The target was the DNA mimic protein DMP19 C-terminal domain-containing protein from a Gammaproteobacteria bacterium.

Target sequence: MSAINELRNIAQEENSAVGVTNLNQWVLRKVEAEGYENLTMEEKVIIHVNALDWEISNHGINRLIFGSDIRFAEEMAECLRRIGAQKTATYFDELVSRIPNWPLPEDKDEREAYFKSLDDEDIQKLDIGIRKLSTANEDLFTGLCNYFDSIRERLAYRTSE

Starting minibinder sequence: MFDYLFPVDSDTLDEVKEWLEENGKYITEDELKDEIKRAYKNGDKKALFFWAIVLFFWKELNR

Structure prediction before any mutation:
């Protein structure tokens, strides 16, 4: 099935939770095939917010910040605002402000080495920010479902051209 | 970018792999979609991500 036909099918998905899940996977395959630079803002919103929602539940925020593309962490708050998650966006900005050498190097190995070099005080500051992030109490996946519903017509339009 | 795109622990990936080896030939895409719907309705985040990862690899196996 062509990528355009798959996107059209995703846009027609009646259940928004399934739609978000399918679109996230479609965008992830696009990143692998074409690179992060070729994503639209709408596509970025899907994968950034979905990844954050997972990492909040799985206690992996450090993995997201230090083990991912640097632009991912830099653009996270904007993606959150676009789905209406204003508290989470504010708390994410506060979290990254606690990183002493922000912005971090583009090289993933350098970011991971930097994380391993943090002393106990720096780790404690990050942990405070991470715990605060989870207190925002905003349902990110539901926000993604509402966002998906707001963009699904545009996805279908792209496939008709 | 796989670590970025699937930031899950190895135990979760092992669970998905084992589940697919046993069940992947017998499950349908619609049944996987139903599991995602149920997990979301129940607020079960662990299940939601488990089934999302299962669906991703199930599609790779059935391309």
């Amino acid at each position: 099935m062509s990528a355009i036909n798959e996107l059209r099918n995703i846009a027609q998905e009646e259940n928004s939770a399934v739609g978000v899940t399918n679109l996230n996977q479609w965008v992830l395959r696009k990143v692998e095939a074409e690179g992060y630079e070729n994503l639209t803002m709408e596509e970025k919103v899907i994968i950034h917010v979905n990844a954050l929602d997972w990492e909040i539940s799985n206690h992996g925020i450090n993995r997201l910040i230090f083990g991912s593309d640097i632009r991912f962490a830099e653009e996270m708050a904007e993606c959150l605002r676009r789905i209406g998650a204003q508290k989470t966006a504010t708390y994410f900005d506060e979290l990254v402000s606690r990183i002493p050498n922000w912005p971090l190097p583009e090289d993933k190995d350098e970011r991971e080495a930097y994380f391993k070099s943090l002393d106990d005080e720096d780790i404690q500051k990050l942990d405070i920010g991470i715990r605060k992030l989870s207190t925002a109490n905003e349902d990110l996946f539901t926000g993604l479902c509402n966002y998906f519903d707001s963009i699904r017509e545009r996805l279908a339009y792209r496939t008709s051209e | 970018m796989f670590d970025y795109l699937f930031p899950v622990d190895s135990d979760t990936l092992d669970e998905v792999k084992e589940w697919l080896e046993e069940n992947g030939k017998y499950i349908t895409e619609d049944e996987l979609k139903d599991e995602i719907k149920r997990a979301y309705k129940n607020g079960d985040k662990k299940a939601l991500f488990f089934w999302a990862i299962v669906l991703f690899f199930w599609k790779e196996l059935n391309r």

All structures and binding outcomes described here were predicted by computer, and none was measured.

The first step was I36T/F49Y/E60H. The binder's Ile36 had packed against the target's Ala17, Val18 and Thr21, Phe49 had rested on target Asp53 and Trp54, and Glu60 had grazed target Arg29. With these changes, the binder likely ranked far below the starting design, which remained the parent, the best design so far. No reliable bound structure emerged. Putting polar threonine into a largely nonpolar contact may have hurt, but the changes could not be separated.

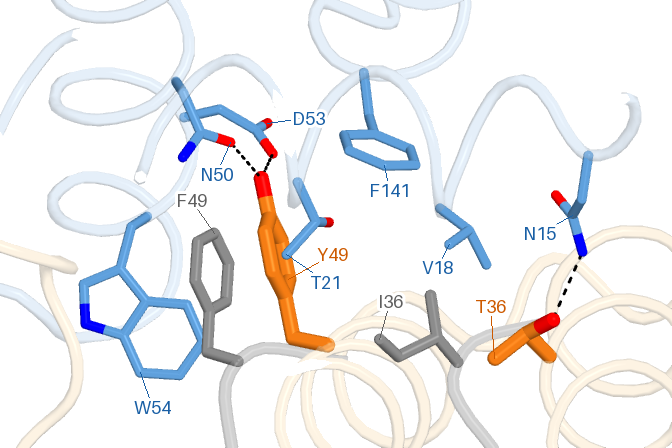
F49Y and I36T near target Val18, Thr21, Asp53 and Trp54, with old side chains in gray, new ones in orange and target residues in blue. Only one of the repeated predictions is pictured each time, with dashes for its possible hydrogen bonds; the text counts only contacts that most of the models share.

The next step made F49Y alone, adding a hydroxyl to the ring that lay against target Asp53 and Trp54. Predicted binding improved, and this variant became the parent. Tyr49 kept both packing contacts and formed hydrogen bonds to target Asn50 and Asp53. This part of the target apparently suited a side chain that could both cover the tryptophan and pair with its polar neighbors.

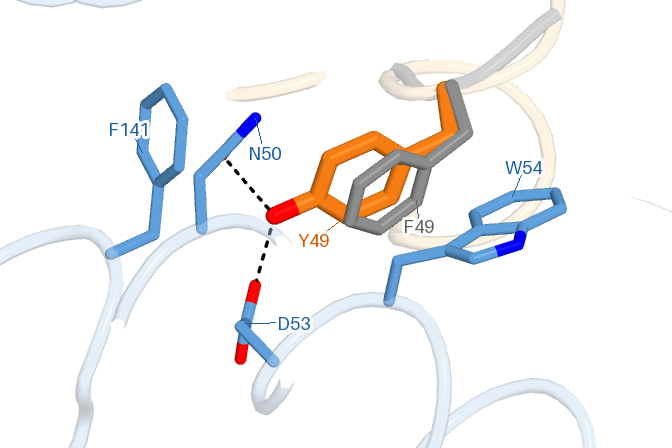
F49Y beside target Asn50, Asp53, Trp54 and Phe141.

I36V shortened an isoleucine in the binder's second helix that, in this parent, touched target Val18 and Thr21. Modelled engagement of the target waned, and the change was dropped. Val36 reached only Val18, and the binder's Lys59 lost its hydrogen bond to target Asn22. Valine is just one carbon smaller, but that carbon was probably needed to fill the space against the target helix.

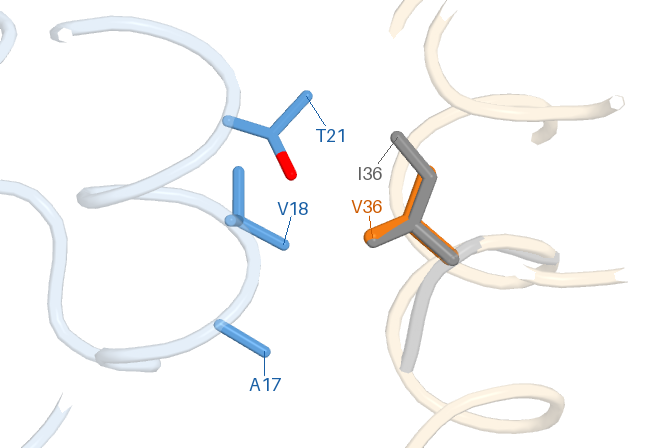
I36V facing target Ala17, Val18 and Thr21.

L48Y/L55V altered the binder's third helix, where Leu48 had packed on target Phe141 and Leu55 had only brushed target Asn22. The pair severely compromised predicted affinity and was discarded. The complex could not be modelled with confidence. Tyrosine may have been too bulky beside Phe141, or valine, a poorer helix former than leucine, may have unsettled the helix.

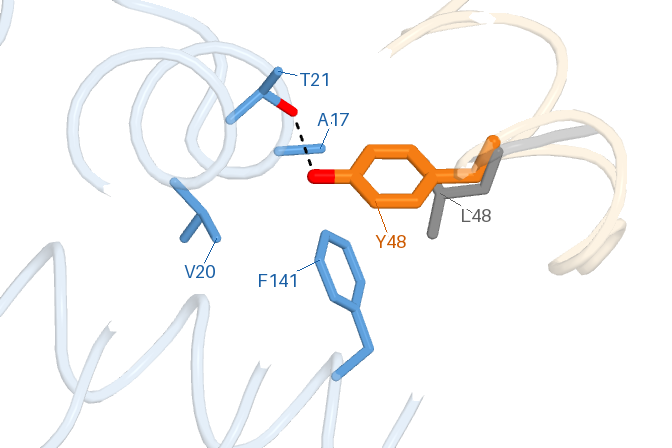
L48Y among target Ala17, Val20, Thr21 and Phe141.

P7F fell in the binder's N-terminal loop, where Pro7 had leaned on target Trp54 and made backbone hydrogen bonds to target Trp54 and Arg63. With P7F, the binder likely ranked alongside the parent, which was retained. Phe7 preserved those bonds and spread across target Ala51, Glu55, Leu64, Ser68 and Phe72. The wider contact brought no clear gain, perhaps because giving up proline's rigidity offset it.

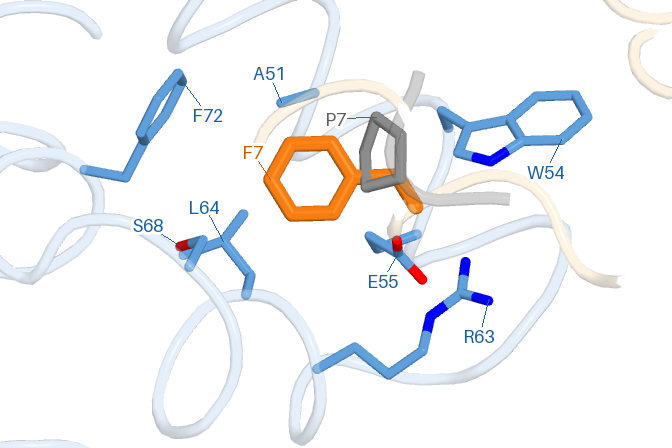
P7F with target Ala51, Trp54, Glu55, Arg63, Leu64, Ser68 and Phe72.

M1E/R63I changed both ends of the binder. Met1 had no lasting contact with the target, while the binder's Arg63 sat near the like-charged target Arg29. Computed binding deteriorated, so neither change was kept. Neither new residue held a contact. The binder's Ala52 gained packing on target Thr21, but Pro7 lost its backbone bond to target Arg63 and Lys59 its bond to target Asn22. Removing an apparent repulsion was not enough, and the local contacts did not explain these distant losses.

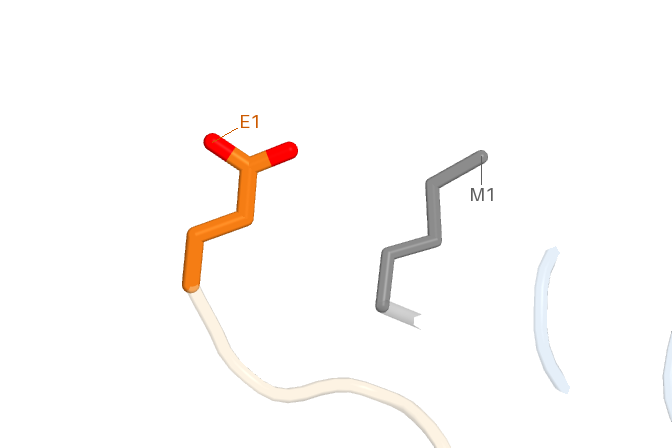
M1E, with the old binder laid onto the new pose and no target residue close enough to be drawn.

P7F/K25E/L55Y came next. Pro7 had touched target Trp54 and Arg63, Lys25 in the binder's first helix had no stable target partner, and Leu55 had scarcely reached target Asn22. Predicted engagement intensified, and all three changes passed into the new parent. Phe7 again covered the patch around target Leu64 and Phe72, Glu25 stayed out of contact, and Tyr55 both packed on and hydrogen-bonded to Asn22. Since P7F alone had been neutral, the long, polar-tipped tyrosine was a plausible source of the gain, although it was not tested alone.

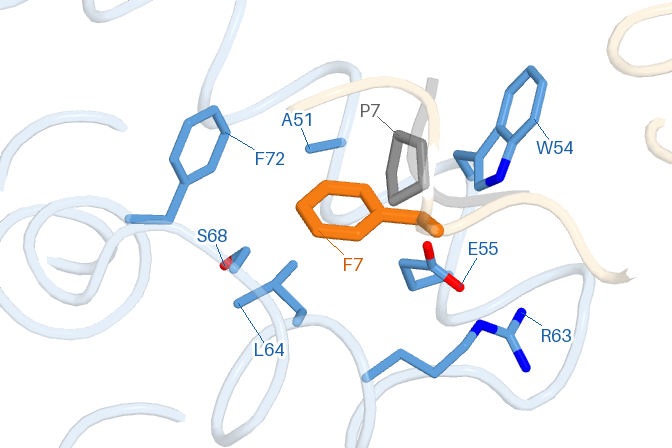
P7F next to target Ala51, Glu55, Arg63, Leu64, Ser68 and Phe72.

F2Y added a hydroxyl to the binder's Phe2, a loop residue lying across target Leu28, Arg29 and Glu32. The change spared predicted affinity without displacing the parent. Tyr2 touched only Glu32. That the other contacts could go at little cost suggested that this end of the loop contributed little.

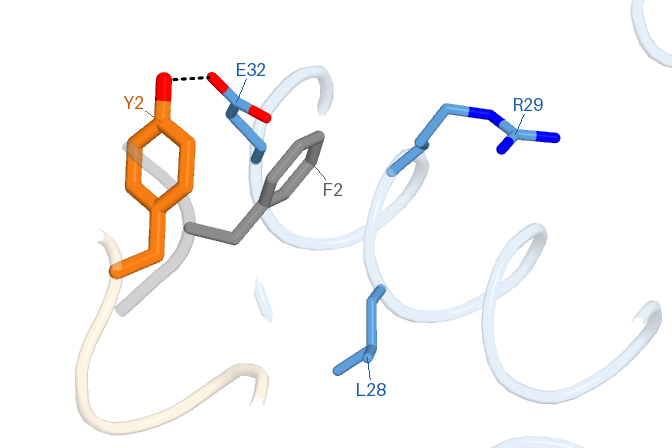
F2Y near target Leu28, Arg29 and Glu32.

A52K/Y55H replaced the binder's Ala52, whose backbone had hydrogen-bonded to target Gln25, and Tyr55, the partner of target Asn22. With this pair, the binder likely ranked far below the parent, and it was set aside. No credible docked arrangement was found. A long, charged lysine may not have fitted where the backbone came so close to the target, and histidine may have fallen short of Asn22.

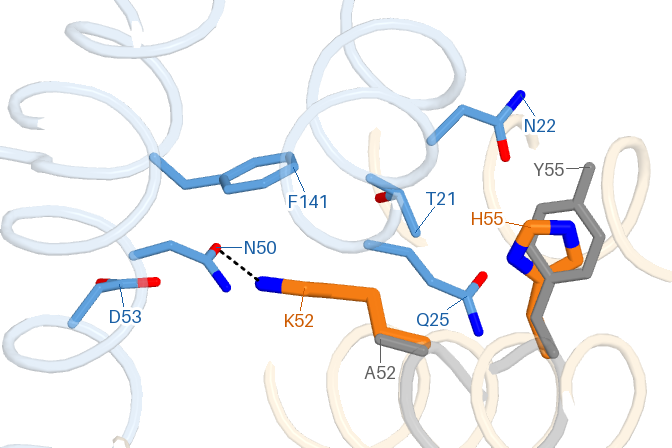
A52K and Y55H amid target Thr21, Asn22, Gln25, Asn50, Asp53 and Phe141.

In V8E/K45I, the outgoing Val8 had packed on target Trp54, and Lys45 had formed salt bridges with target Asp53 and Asp139. Predicted binding deteriorated sharply, leaving the parent in place. Glu8 found no steady partner, Ile45 merely touched target Ser57, and the binder's Tyr4 and Phe7 lost some packing. Both changes plausibly mismatched the surface, one bringing charge to a hydrophobic contact and the other removing the positive partner of two acids.

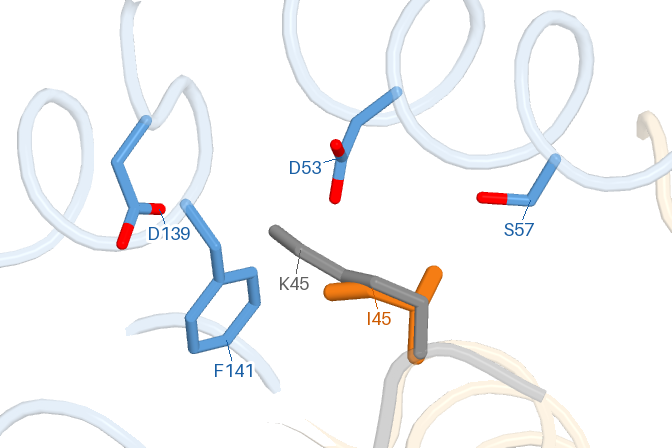
K45I with target Asp53, Ser57, Asp139 and Phe141.

F7L removed the binder ring that covered target Ala51, Glu55, Arg63, Leu64, Ser68 and Phe72. Modelled engagement persisted essentially unchanged, and Phe7 stayed. Leu7 kept only the backbone hydrogen bond to target Arg63. Proline, phenylalanine and leucine had all supported that bond, so it may have mattered more than the packing.

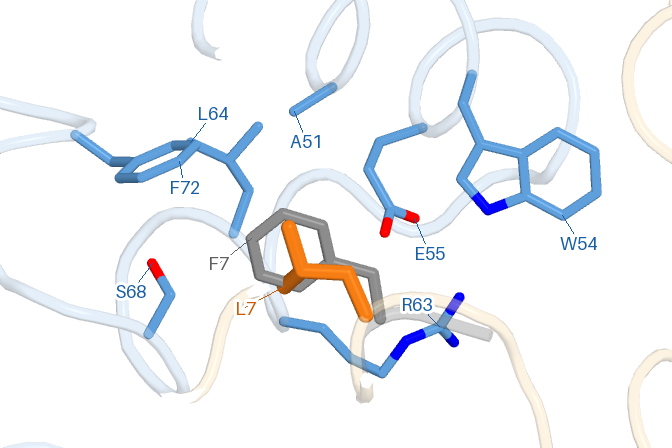
F7L beside target Ala51, Trp54, Glu55, Arg63, Leu64, Ser68 and Phe72.

F2I returned to the binder residue resting on target Leu28, Arg29 and Glu32. This change left expected affinity about the same and was not adopted. Ile2 made no persistent contact, while the binder's Tyr49 recovered a hydrogen bond to target Asn50 that the parent lacked. Again, the packing at position 2 appeared dispensable.

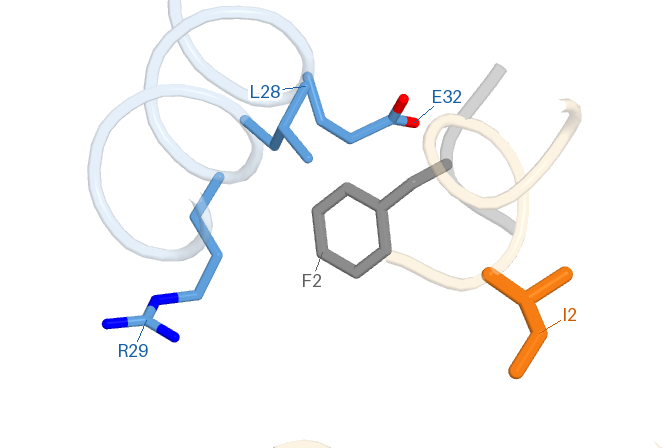
F2I near target Leu28, Arg29 and Glu32.

I36V/Y55L shortened Ile36, then touching target Ala17, Val18 and Thr21, and reverted Tyr55, which was bonded to target Asn22. With both changes, the binder likely ranked below the parent, so Ile36 and Tyr55 remained. Val36 again reached only Val18, Leu55 just skimmed target Thr21, Asn22 and Gln25, and the binder's Lys59 also let go of Asn22. I36V had already hurt on its own, so the cost of losing tyrosine could not be judged separately.

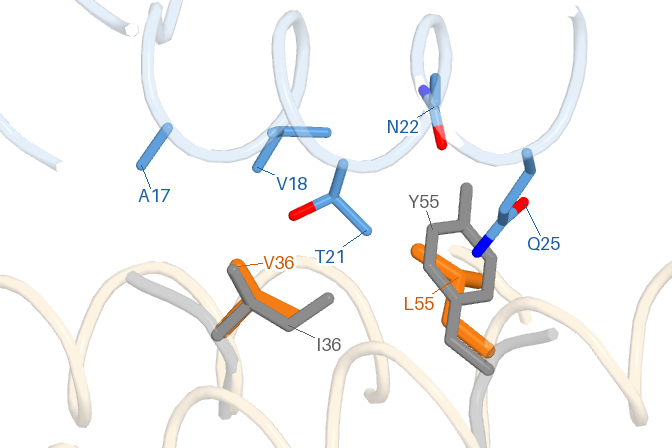
I36V and Y55L along target Ala17, Val18, Thr21, Asn22 and Gln25.

F2E/Y40M changed Phe2, on target Leu28, Arg29 and Glu32, together with Tyr40 in the binder's second helix. That tyrosine had packed against target Ala17, Phe141, Thr142 and Cys145 and hydrogen-bonded to Thr142. Computed binding deteriorated greatly, and the variant was rejected. Glu2 lost steady contact and Met40 kept only Ala17 and Phe141, while the binder's Met1 and Phe6 picked up some packing. Given the earlier tolerance at position 2, losing the tyrosine's ring and hydroxyl was the likelier cause, though the added charge could have contributed.

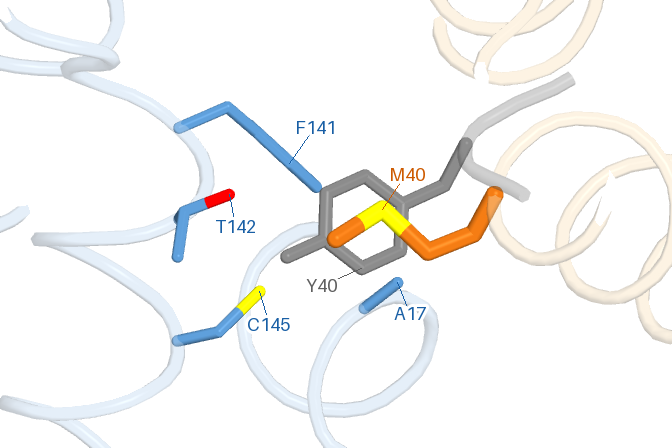
Y40M against target Ala17, Phe141, Thr142 and Cys145.

V8L/K33L/K37N involved Val8, on target Trp54, and two lysines of the binder's second helix. Lys33 had formed a salt bridge with target Glu13, both lysines had packed on target Val18, and Lys37 had also touched target Asn15. Predicted engagement waned steeply, and the parent stood. No dependable complex was obtained. Losing two positive charges against an acidic target may have been costly, but the larger Leu8 could not be excluded.

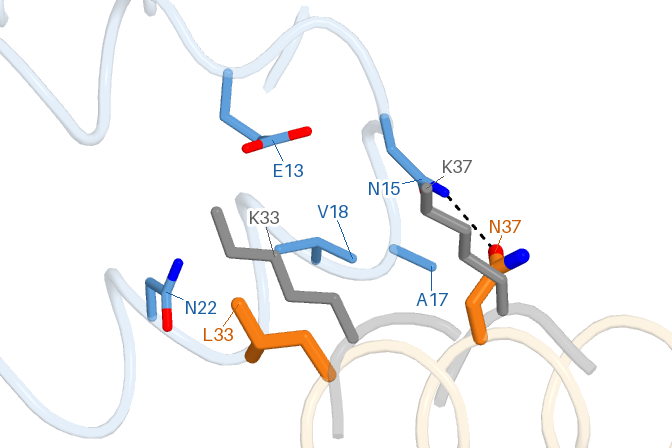
K37N and K33L near target Glu13, Asn15, Ala17, Val18 and Asn22.

F7H/Y40Q put polar residues in place of Phe7, on the patch around target Leu64 and Phe72, and Tyr40, which spanned target Ala17, Phe141, Thr142 and Cys145. The pair heavily compromised modelled affinity and was abandoned. His7 held only target Arg63, Gln40 touched only Ala17 and Phe141, and the binder's Ala52 lost its backbone bond to target Gln25. Like methionine, glutamine missed Thr142 and Cys145, which again pointed to Tyr40 without isolating it.

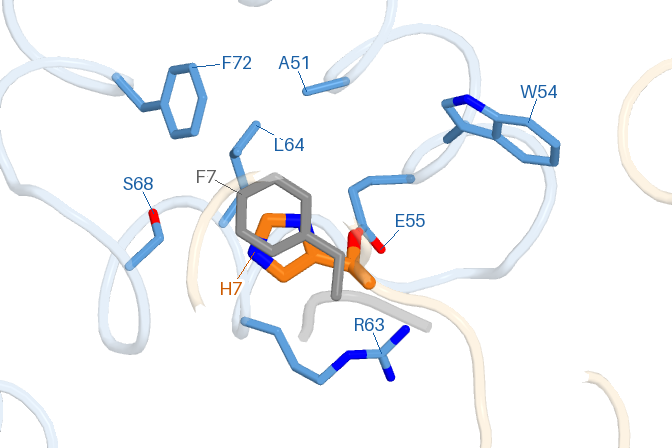
F7H with target Ala51, Trp54, Glu55, Arg63, Leu64, Ser68 and Phe72.

D9Q/I53L/Y55R followed. The binder's Asp9 had grazed target Arg63, Ile53 had packed on target Trp54, and Tyr55 had packed on and bonded to target Asn22. With these changes, the binder likely ranked below the parent, and none was carried forward. Gln9 touched target Asn58, Leu53 left Trp54, and Arg55 kept the hydrogen bond without the packing. Despite some gains at Met1 and Tyr49, the binder's Ile36 slipped off target Ala17 and Thr21, and Tyr4 off target Leu28. The lost packing probably outweighed the new contacts.

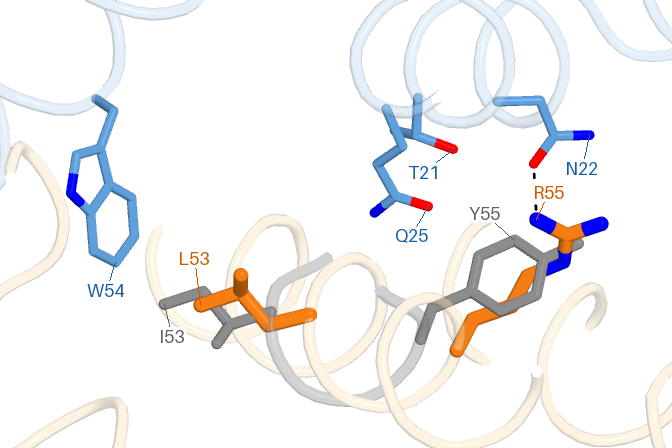
Y55R and I53L beside target Thr21, Asn22, Gln25 and Trp54.

Y49E/F56G removed two rings from the binder's third helix. In this parent, Tyr49 packed on target Trp54 without its earlier hydrogen bonds, and Phe56 lay on target Gln25. Predicted binding improved, and the variant became the parent. Glu49 still packed on Trp54 and added a hydrogen bond to target Asn58, while Gly56 hardly touched Gln25. The new bond may have helped, or removing Phe56 may have let the helix settle more comfortably, but neither change was tried alone.

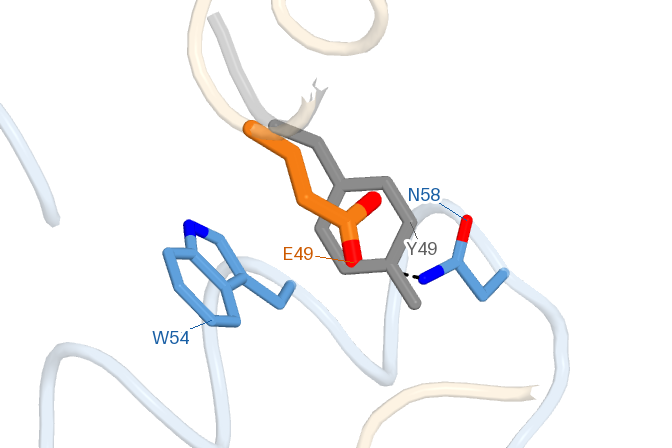
Y49E with target Trp54 and Asn58.

This design was the best overall and was predicted to bind far better than the start, with a confidently modelled interface. Relative to the starting sequence, it carried P7F/K25E/F49E/L55Y/F56G.

Final sequence: MFDYLFFVDSDTLDEVKEWLEENGEYITEDELKDEIKRAYKNGDKKALEFWAIVYGFWKELNR

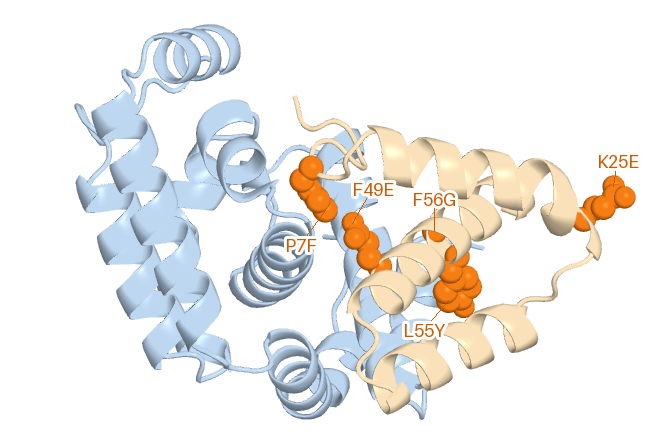
The whole final complex, with the target in pale blue, the binder in pale orange and side chains that differ from the start as orange spheres.

Taken together, the predictions favored an interface carried by the binder's second and third helices. The clearest preferences, from single changes, were for isoleucine over valine at position 36, against target Ala17, Val18 and Thr21, and for a hydrogen-bonding side chain at position 49 that still packed on target Trp54. Combined changes suggested keeping tyrosines at 40 and 55, to pack and hydrogen-bond at target Thr142 and Asn22 respectively, and lysines at 33 and 45, facing target Glu13 and the Asp53/Asp139 pair. They also favored retaining Lys37 on target Val18, Leu48 on target Phe141, and compact nonpolar residues at 8, 52 and 53 around target Trp54. In the final model, the binder's Lys59 and Glu60 added salt bridges to target Glu6 and Arg29.

Positions 2 and 7 tolerated several largely nonpolar side chains, and position 56 did not need a ring. The predictions argued against shortening Ile36 and, less directly, against replacing Tyr40, removing the interface lysines, enlarging positions 48 or 52, or placing a charge at position 8.